# Fitting a minibinder to a SWI5 homolog

The surface our binder covers is a mostly helical stretch of the DNA repair protein SWI5 homolog from Lichtheimiaceae, a mixture of charged, polar and hydrophobic side chains. What should a 93-residue minibinder set against it? Every structure and outcome here is computed, not measured.

Target: MSSTMKMNKKRVEDLRIEYETLCNELQMDEKDASRLLQRRIQLLHEYNDLKDTAIRMIGVYAHQTGKTLQEVYSQFNVDPTVDQ

Starting binder: DEDEEERRRKQLIKLLGRLLEKIGRKLDKVADLAEELKPDDDDGKHAFWDGPYWRPKIEGWQEILERLRGILERLLGKEERKEKRKKKKKKKK

Structure prediction before any mutation:
Amino acid sequence: MSSTMKMNKKRVEDLRIEYETLCNELQMDEKDASRLLQRRIQLLHEYNDLKDTAIRMIGVYAHQTGKTLQEVYSQFNVDPTVDQ
Amino acid sequence: DEDEEERRRKQLIKLLGRLLEKIGRKLDKVADLAEELKPDDDDGKHAFWDGPYWRPKIEGWQEILERLRGILERLLGKEERKEKRKKKKKKKK
């Protein structure tokens, strides 16, 4: 006789309901995880794009004002190597 | 030379205006994304699981871009005032 058969029918029913509930949550969690991953990837792209845009505009500002990049970086308190 | 300087100033004013609009739109997008990714403080069961890692990074660059926008807006205003003063000088001549 297996241990599984010694579990009464009520206990098996409770485990089945709990398993179905977890599977439903897993489906929701799987969809949520995929959506969060996609949003995280999108956010990373937006972050890099924001950084690149700022650095390019600092370069334009430095060129137009005759300042060095170092002067402008210090003026705006920007560290272009922060992700390195 | 005065004509070249005036042309460069007008080009810079236009460029700064376009870049400021672009920065504003990107900052609005990032703010919307950050709000949607915000964990539910009271119900934080589905919080963005690497949120503590990413929020400071995103907020850091948001702040830098907001400061840069403010400084570039001041530069744009400075160049517009220079344009106005030059017009006054040319009219006086």

Each mutant is made from the template, the best design so far, and compared with it. Residues belong to the binder unless identified as the target's.

## 1. H46F+W54R

His46 sits in helix 2 and Trp54 in helix 3; their partners are unknown because the starting binder cannot be placed reliably. Does H46F+W54R leave the target bound more firmly in the model?

Prediction: No, less firmly. The placement stays uncertain, so contacts cannot explain the loss.

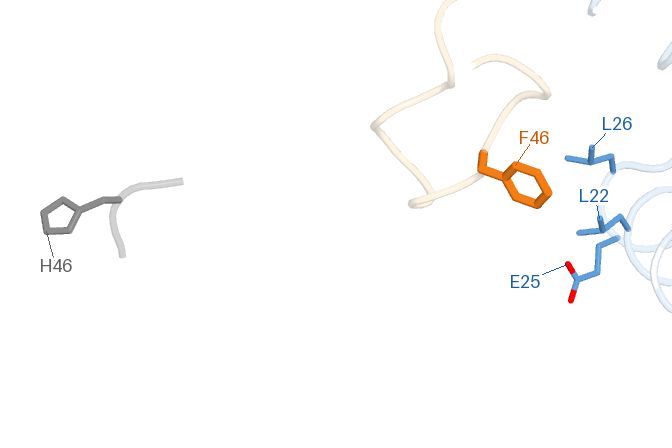
H46F near target Leu22, Glu25 and Leu26, with the old side chain gray, the new one orange and target residues blue. Here and below, any dashes link polar atoms that lie close in one sampled model; the text goes by what most predictions agree on, which may be fewer bonds.

## 2. L19P+L65P

Leu19 lies in helix 1 and Leu65 in helix 3. True or false: with L19P+L65P, predicted binding falls below the template's.

Prediction: True, it binds less well. There is still no dependable pose, but proline lacks a backbone amide hydrogen and may disrupt both helices.

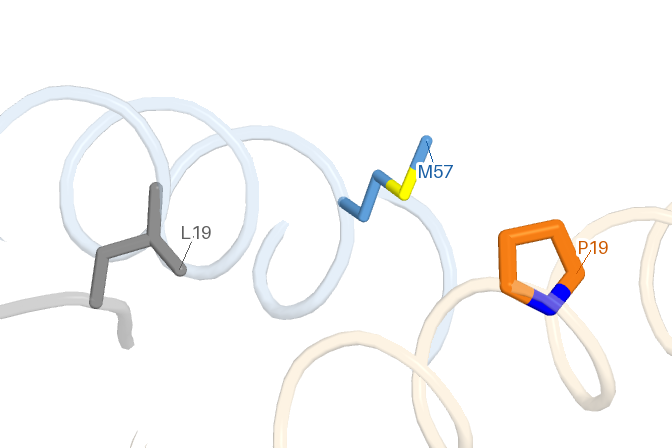
L19P beside target Met57.

## 3. D50Y+K57E

D50Y+K57E removes a negative charge from a loop and reverses a positive one in helix 3. Does the mutant retain, exceed or fall short of the template's predicted binding?

Prediction: It falls short. With neither design reliably placed, we cannot trace this to a contact.

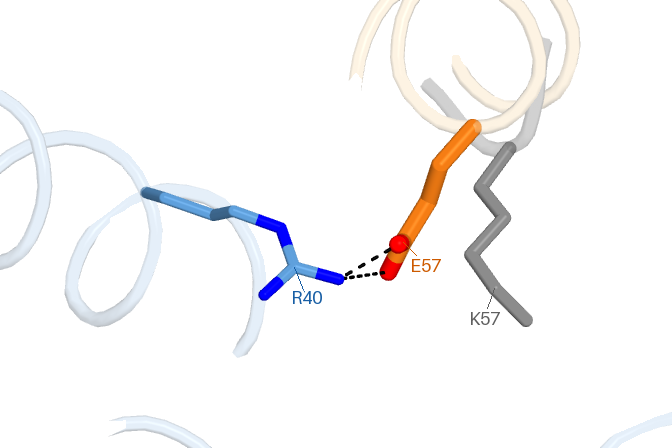
K57E with target Arg40.

## 4. I23W

I23W replaces a branched side chain in helix 1 with a bulky indole. Does it enhance predicted affinity?

Prediction: No, affinity is diminished. The pose remains too uncertain to say why, and the starting binder is still our template.

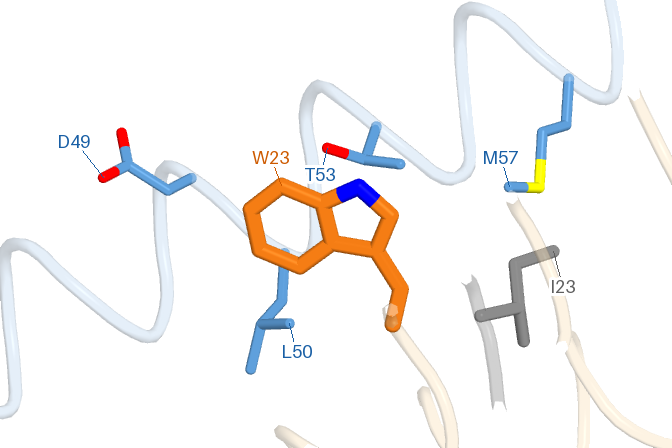
I23W near target Asp49, Leu50, Thr53 and Met57.

## 5. L72F

Leu72, in helix 3, has no established partner. Is modelled binding impaired by L72F?

Prediction: Not at all; it is greatly enhanced. A credible pose emerges, with Phe72 against target Met57 and Tyr61. The broad ring probably suits the flexible methionine and aromatic tyrosine better than leucine does. L72F is carried forward.

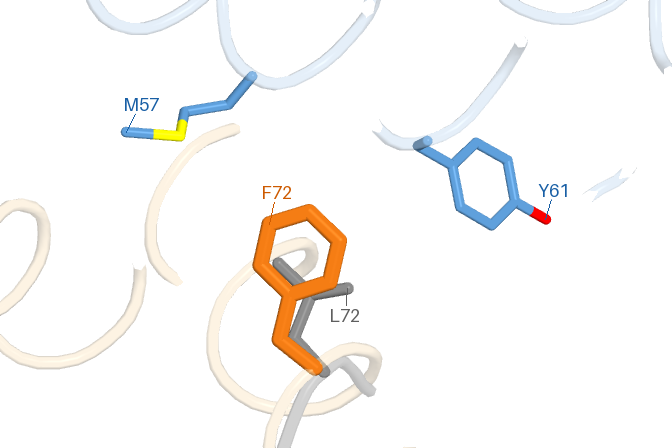
L72F with target Met57 and Tyr61.

## 6. L33M+D50E

Leu33 in helix 1 rests on target Leu43, while loop residue Asp50 forms a salt bridge with target Arg40. Would you expect a firmer hold from L33M+D50E?

Prediction: No, about as firm. Met33 keeps target Leu43 and adds target Glu46, and Glu50 preserves the bridge. Both changes conserve the chemistry, which likely explains the tie. The template stays.

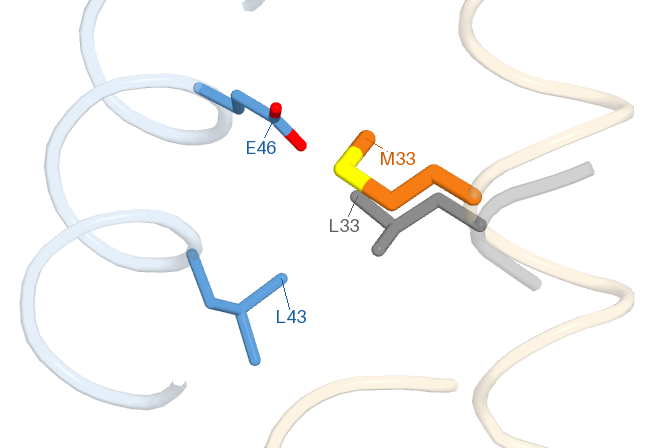
L33M beside target Leu43 and Glu46.

## 7. L68N+F72R

In helix 3, Leu68 and Phe72 both meet target Met57 and Tyr61, and Leu68 also reaches target Phe76. True or false: L68N+F72R weakens predicted binding.

Prediction: True, and severely. The binder can no longer be placed with confidence. Burying an amide and a charge in this hydrophobic patch is probably costly, though we cannot divide the blame.

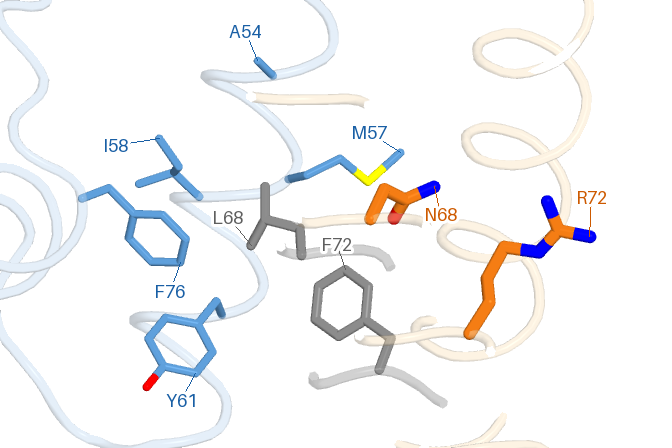
L68N+F72R with target Met57, Tyr61 and Phe76.

## 8. L12G+L15E

Leu12 and Leu15 in helix 1 graze target Gln64, and Leu15 also brushes target Val60. Does L12G+L15E retain, exceed or fall short of the template's computed binding?

Prediction: It falls short. The binder shifts, bringing Glu15 and Leu16 onto target Val60, while Leu19, Lys22 and Val30 lose target Val60, Met57 and Leu50, respectively. Glycine may loosen the helix, and a carboxylate may be a poor neighbour for valine.

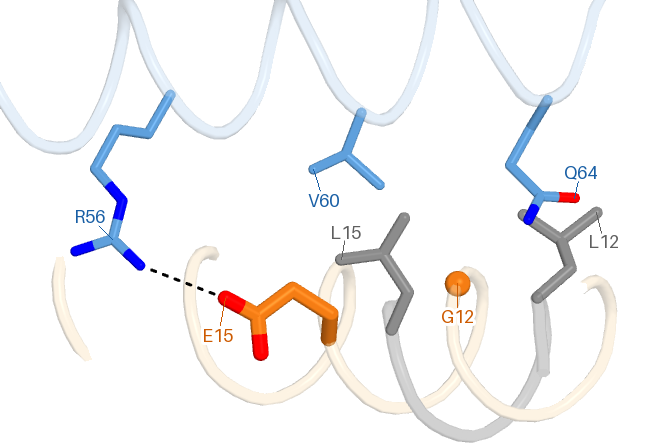
L12G+L15E near target Arg56, Val60 and Gln64.

## 9. W49F+L75R

Trp49 in helix 2 lies against target Arg39 and Leu43; Leu75 in helix 3 has no consistent partner. Does W49F+L75R show enhanced predicted affinity?

Prediction: Yes, enhanced. Phe49 only brushes target Arg40, Arg75 grazes target Gln64, and Ile64 gains packing against target Ile58. Helix 3 may seat better, but these light contacts do not tell us which change helps. Both enter the template.

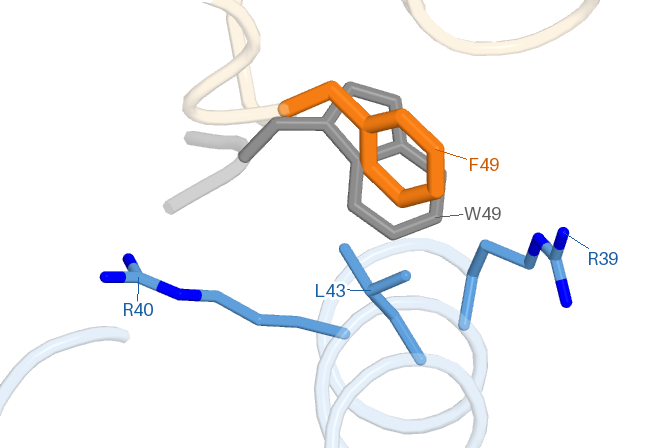
W49F with target Arg39, Arg40 and Leu43.

## 10. K26L+F48W

Lys26 in helix 1 forms a salt bridge with target Asp49 and lies along target Leu50 and Thr53. Phe48 in helix 2 meets target Tyr19. Is predicted binding impaired by K26L+F48W?

Prediction: Yes, greatly impaired. Leu26 now meets target Thr53 and Met57, and Trp48 target Leu36 and Arg39, while Leu19, Ile58 and Ile64 lose hydrophobic contacts. The missing salt bridge is a plausible cause, but the larger ring at 48 may contribute.

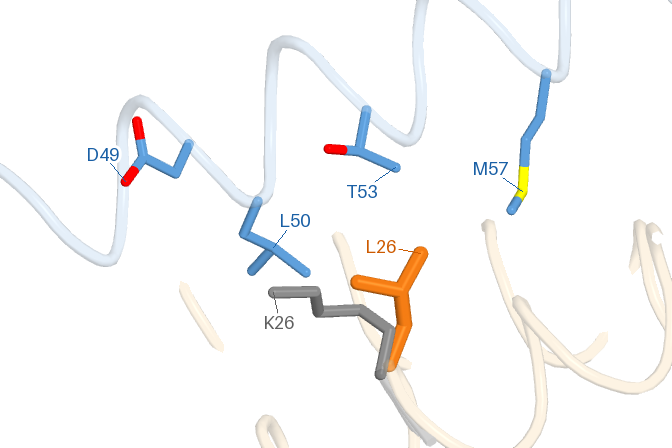
K26L with target Asp49, Leu50, Thr53 and Met57.

## 11. K57T

Lys57 in helix 3 lies against target Tyr47 and pairs with target Asp83. Do you expect K57T to hold the target more firmly?

Prediction: No, far less firmly. This change alone leaves the pose uncertain. Threonine is short and neutral, so it probably replaces neither lysine's packing along the ring nor its salt bridge.

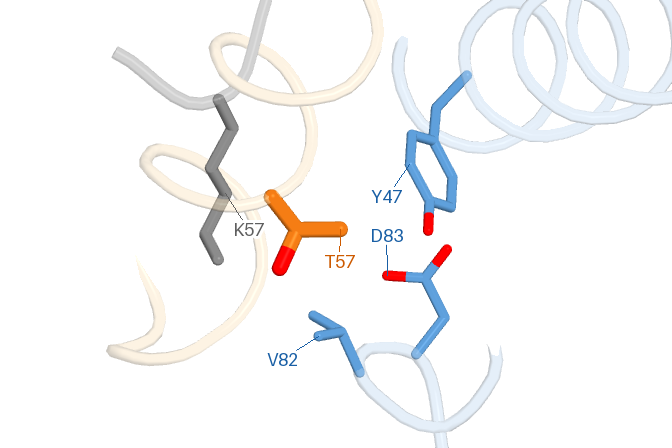
K57T near target Tyr47, Val82 and Asp83.

## 12. K29N

Lys29 in helix 1 makes only glancing contact with target Glu46. True or false: with K29N, the binder is predicted to bind less well.

Prediction: False; it binds about as well. Asn29 has no lasting target contact, and there was apparently little to lose in this template. Lys29 stays.

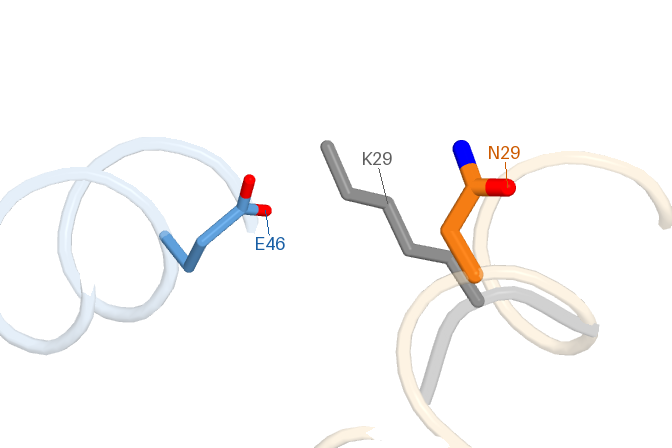
K29N near target Glu46.

## 13. K22Q

Lys22 in helix 1 rests on target Met57, close to the like charge of target Arg56. Does K22Q retain, exceed or fall short of the template's modelled binding?

Prediction: It retains it. Gln22 keeps the methionine contact and hydrogen-bonds to the arginine. That looks favorable, and the contacts do not explain why no gain follows. The change is not kept.

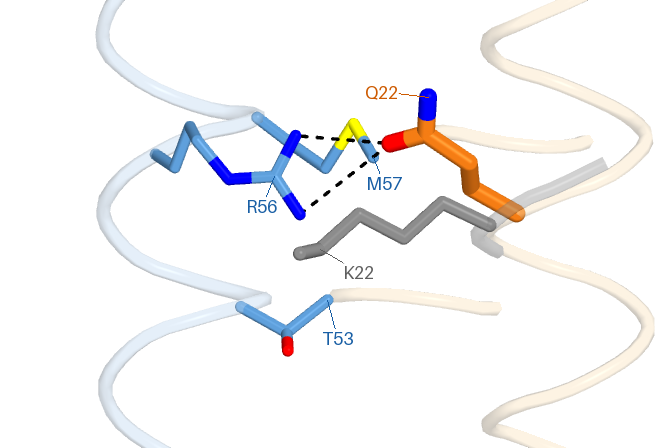
K22Q with target Thr53, Arg56 and Met57.

## 14. L19I+F72V

Leu19 touches target Met57 and Val60, and Phe72 leans on target Tyr61. Does L19I+F72V enhance computed affinity?

Prediction: No, it is sharply diminished. Both positions keep their partners, but Ile23, Ile58 and Ile64 lose packing while other contacts form. Valine may be too small to replace the ring, and two beta-branched residues may suit their helices less well. Hydrophobicity alone seems insufficient.

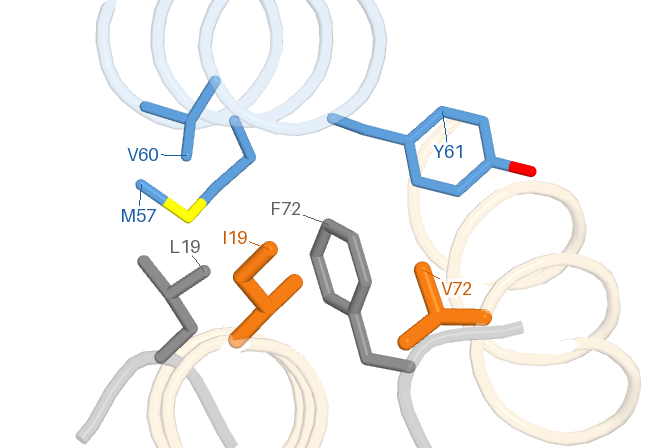
L19I+F72V with target Met57, Val60 and Tyr61.

## 15. L68Q+F72Y

Leu68 sits among target Met57, Tyr61 and Phe76, and Phe72 shares that tyrosine. True or false: L68Q+F72Y lowers predicted binding.

Prediction: True, by a wide margin. Gln68 hydrogen-bonds to the backbone of target Ala54, and Tyr72 meets target Tyr61 and Phe76. However, the binder shifts, and Leu33, Ile58 and Trp61 lose hydrophobic contacts. The new bond probably cannot repay the cost of putting polar groups in this patch.

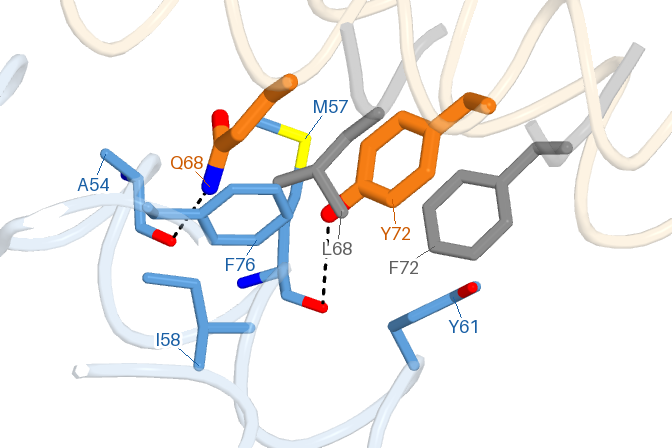
L68Q+F72Y with target Ala54, Met57, Tyr61 and Phe76.

## 16. L33F+I58V

Leu33 contacts target Leu43, and Ile58 in helix 3 contacts target Leu50. Does L33F+I58V give a firmer predicted hold?

Prediction: No, about as firm. Both contacts survive, and Phe33 also reaches target Glu46. These positions seem to tolerate different hydrophobic sizes, although opposing effects could cancel. Neither change is kept.

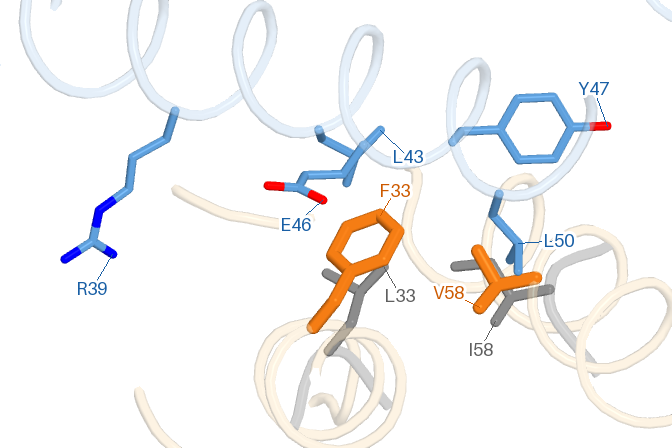
L33F+I58V with target Leu43, Glu46 and Leu50.

## 17. L16N+L65F

Leu16 in helix 1 has no regular partner, while Leu65 rests on target Ala54 and Met57. Does L16N+L65F show enhanced affinity in the model?

Prediction: Yes, enhanced. Asn16 hydrogen-bonds to target Gln64, and Phe65 spreads over target Leu50, Thr53 and Ala54. Lys29 gains a salt bridge to target Glu46, though Ile58, Trp61 and Ile64 give up some packing. The small alanine may leave room for a ring, and the paired amides may also help. Both changes are carried forward.

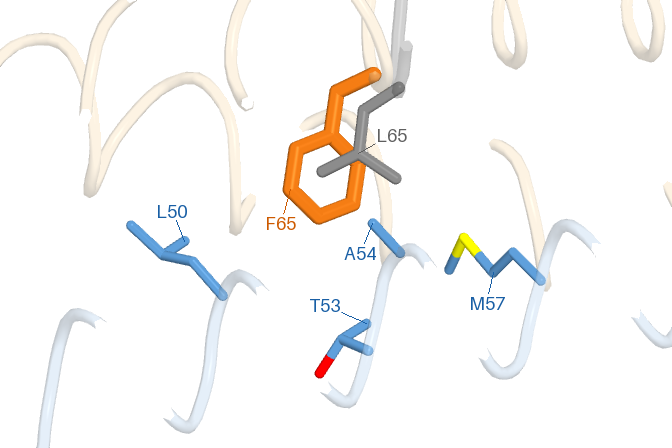
L65F with target Leu50, Thr53, Ala54 and Met57.

## 18. D40E+E79Y

Neither Asp40, in a loop, nor Glu79, in helix 3, touches the target consistently. Is computed binding impaired by D40E+E79Y?

Prediction: No, it is preserved. The replacements find no steady partners either, presumably because both lie outside the interface. The template is unchanged.

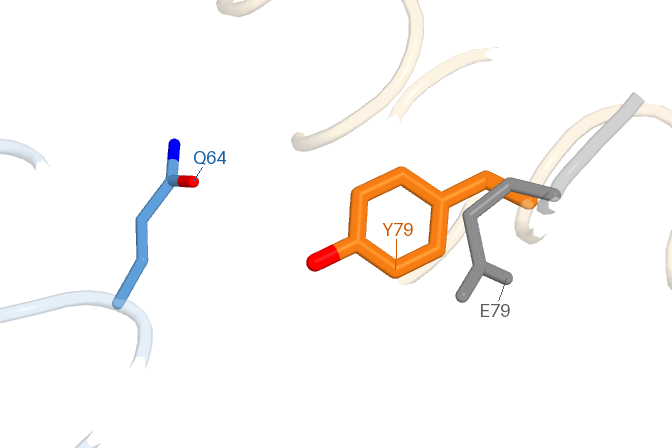
E79Y with target Gln64.

## 19. L19M+R67G

Leu19 rests on target Met57. Arg67 in helix 3 lies against target Phe76 and hydrogen-bonds to the backbone of target Gln75. Would you expect L19M+R67G to bind more firmly?

Prediction: No, far less firmly. Met19 reaches target Met57 and Val60, but Gly67 loses the hydrogen bond and only skims target Phe76. Trp61 and Ile64 also lose packing, despite gains further along the helix. Glycine probably removes an anchor and loosens helix 3, though L19M may share responsibility.

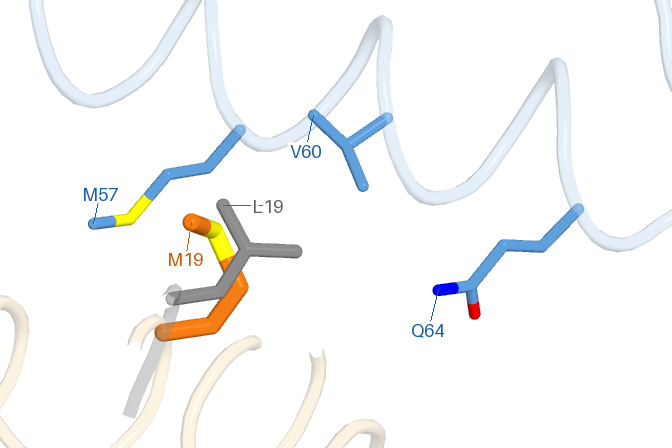
L19M with target Met57, Val60 and Gln64.

## What does this target want?

The best design is mutant 17, which carries L16N+W49F+L65F+L72F+L75R. It has a confidently modelled interface and is predicted to bind far better than the start.

Final binder: DEDEEERRRKQLIKLNGRLLEKIGRKLDKVADLAEELKPDDDDGKHAFFDGPYWRPKIEGWQEIFERLRGIFERRLGKEERKEKRKKKKKKKK

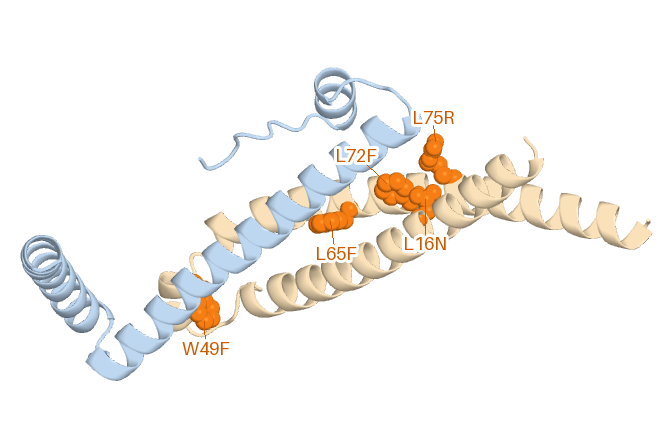
The final complex, with the target pale blue, the binder pale orange and side chains that differ from the start as orange spheres.

The predictions favor a hydrophobic face on helix 3. Phe72 against target Tyr61 has the clearest support, since L72F alone brings a large gain. Beside it, Leu68 covers target Met57, Ile58 and Phe76, and Phe65 covers target Leu50, Thr53 and Ala54. Trp54, Trp61, Ile64 and Ile71 extend this face, while Leu19, Ile23, Val30, Leu33 and Phe48 add packing from the other helices.

Around that core, they favor long charged side chains with matching partners, above all Lys57 at target Tyr47 and Asp83. Lys26 at target Asp49 and Arg67 at target Gln75 and Phe76 also look worth keeping, though that evidence comes from paired changes. The same caution applies to Phe49 and Phe65, and to Asn16 and Arg75, which both hydrogen-bond to target Gln64. Either acidic residue seems to serve at position 50, opposite target Arg40.

The predictions disfavor polar pairs at 68 and 72, the beta-branched pair at 19 and 72, and threonine at 57. Every mutant that puts proline or glycine into a helix also fares worse. Positions 22, 29, 33, 40, 58 and 79 tolerate the changes tried, but those changes bring no predicted gain.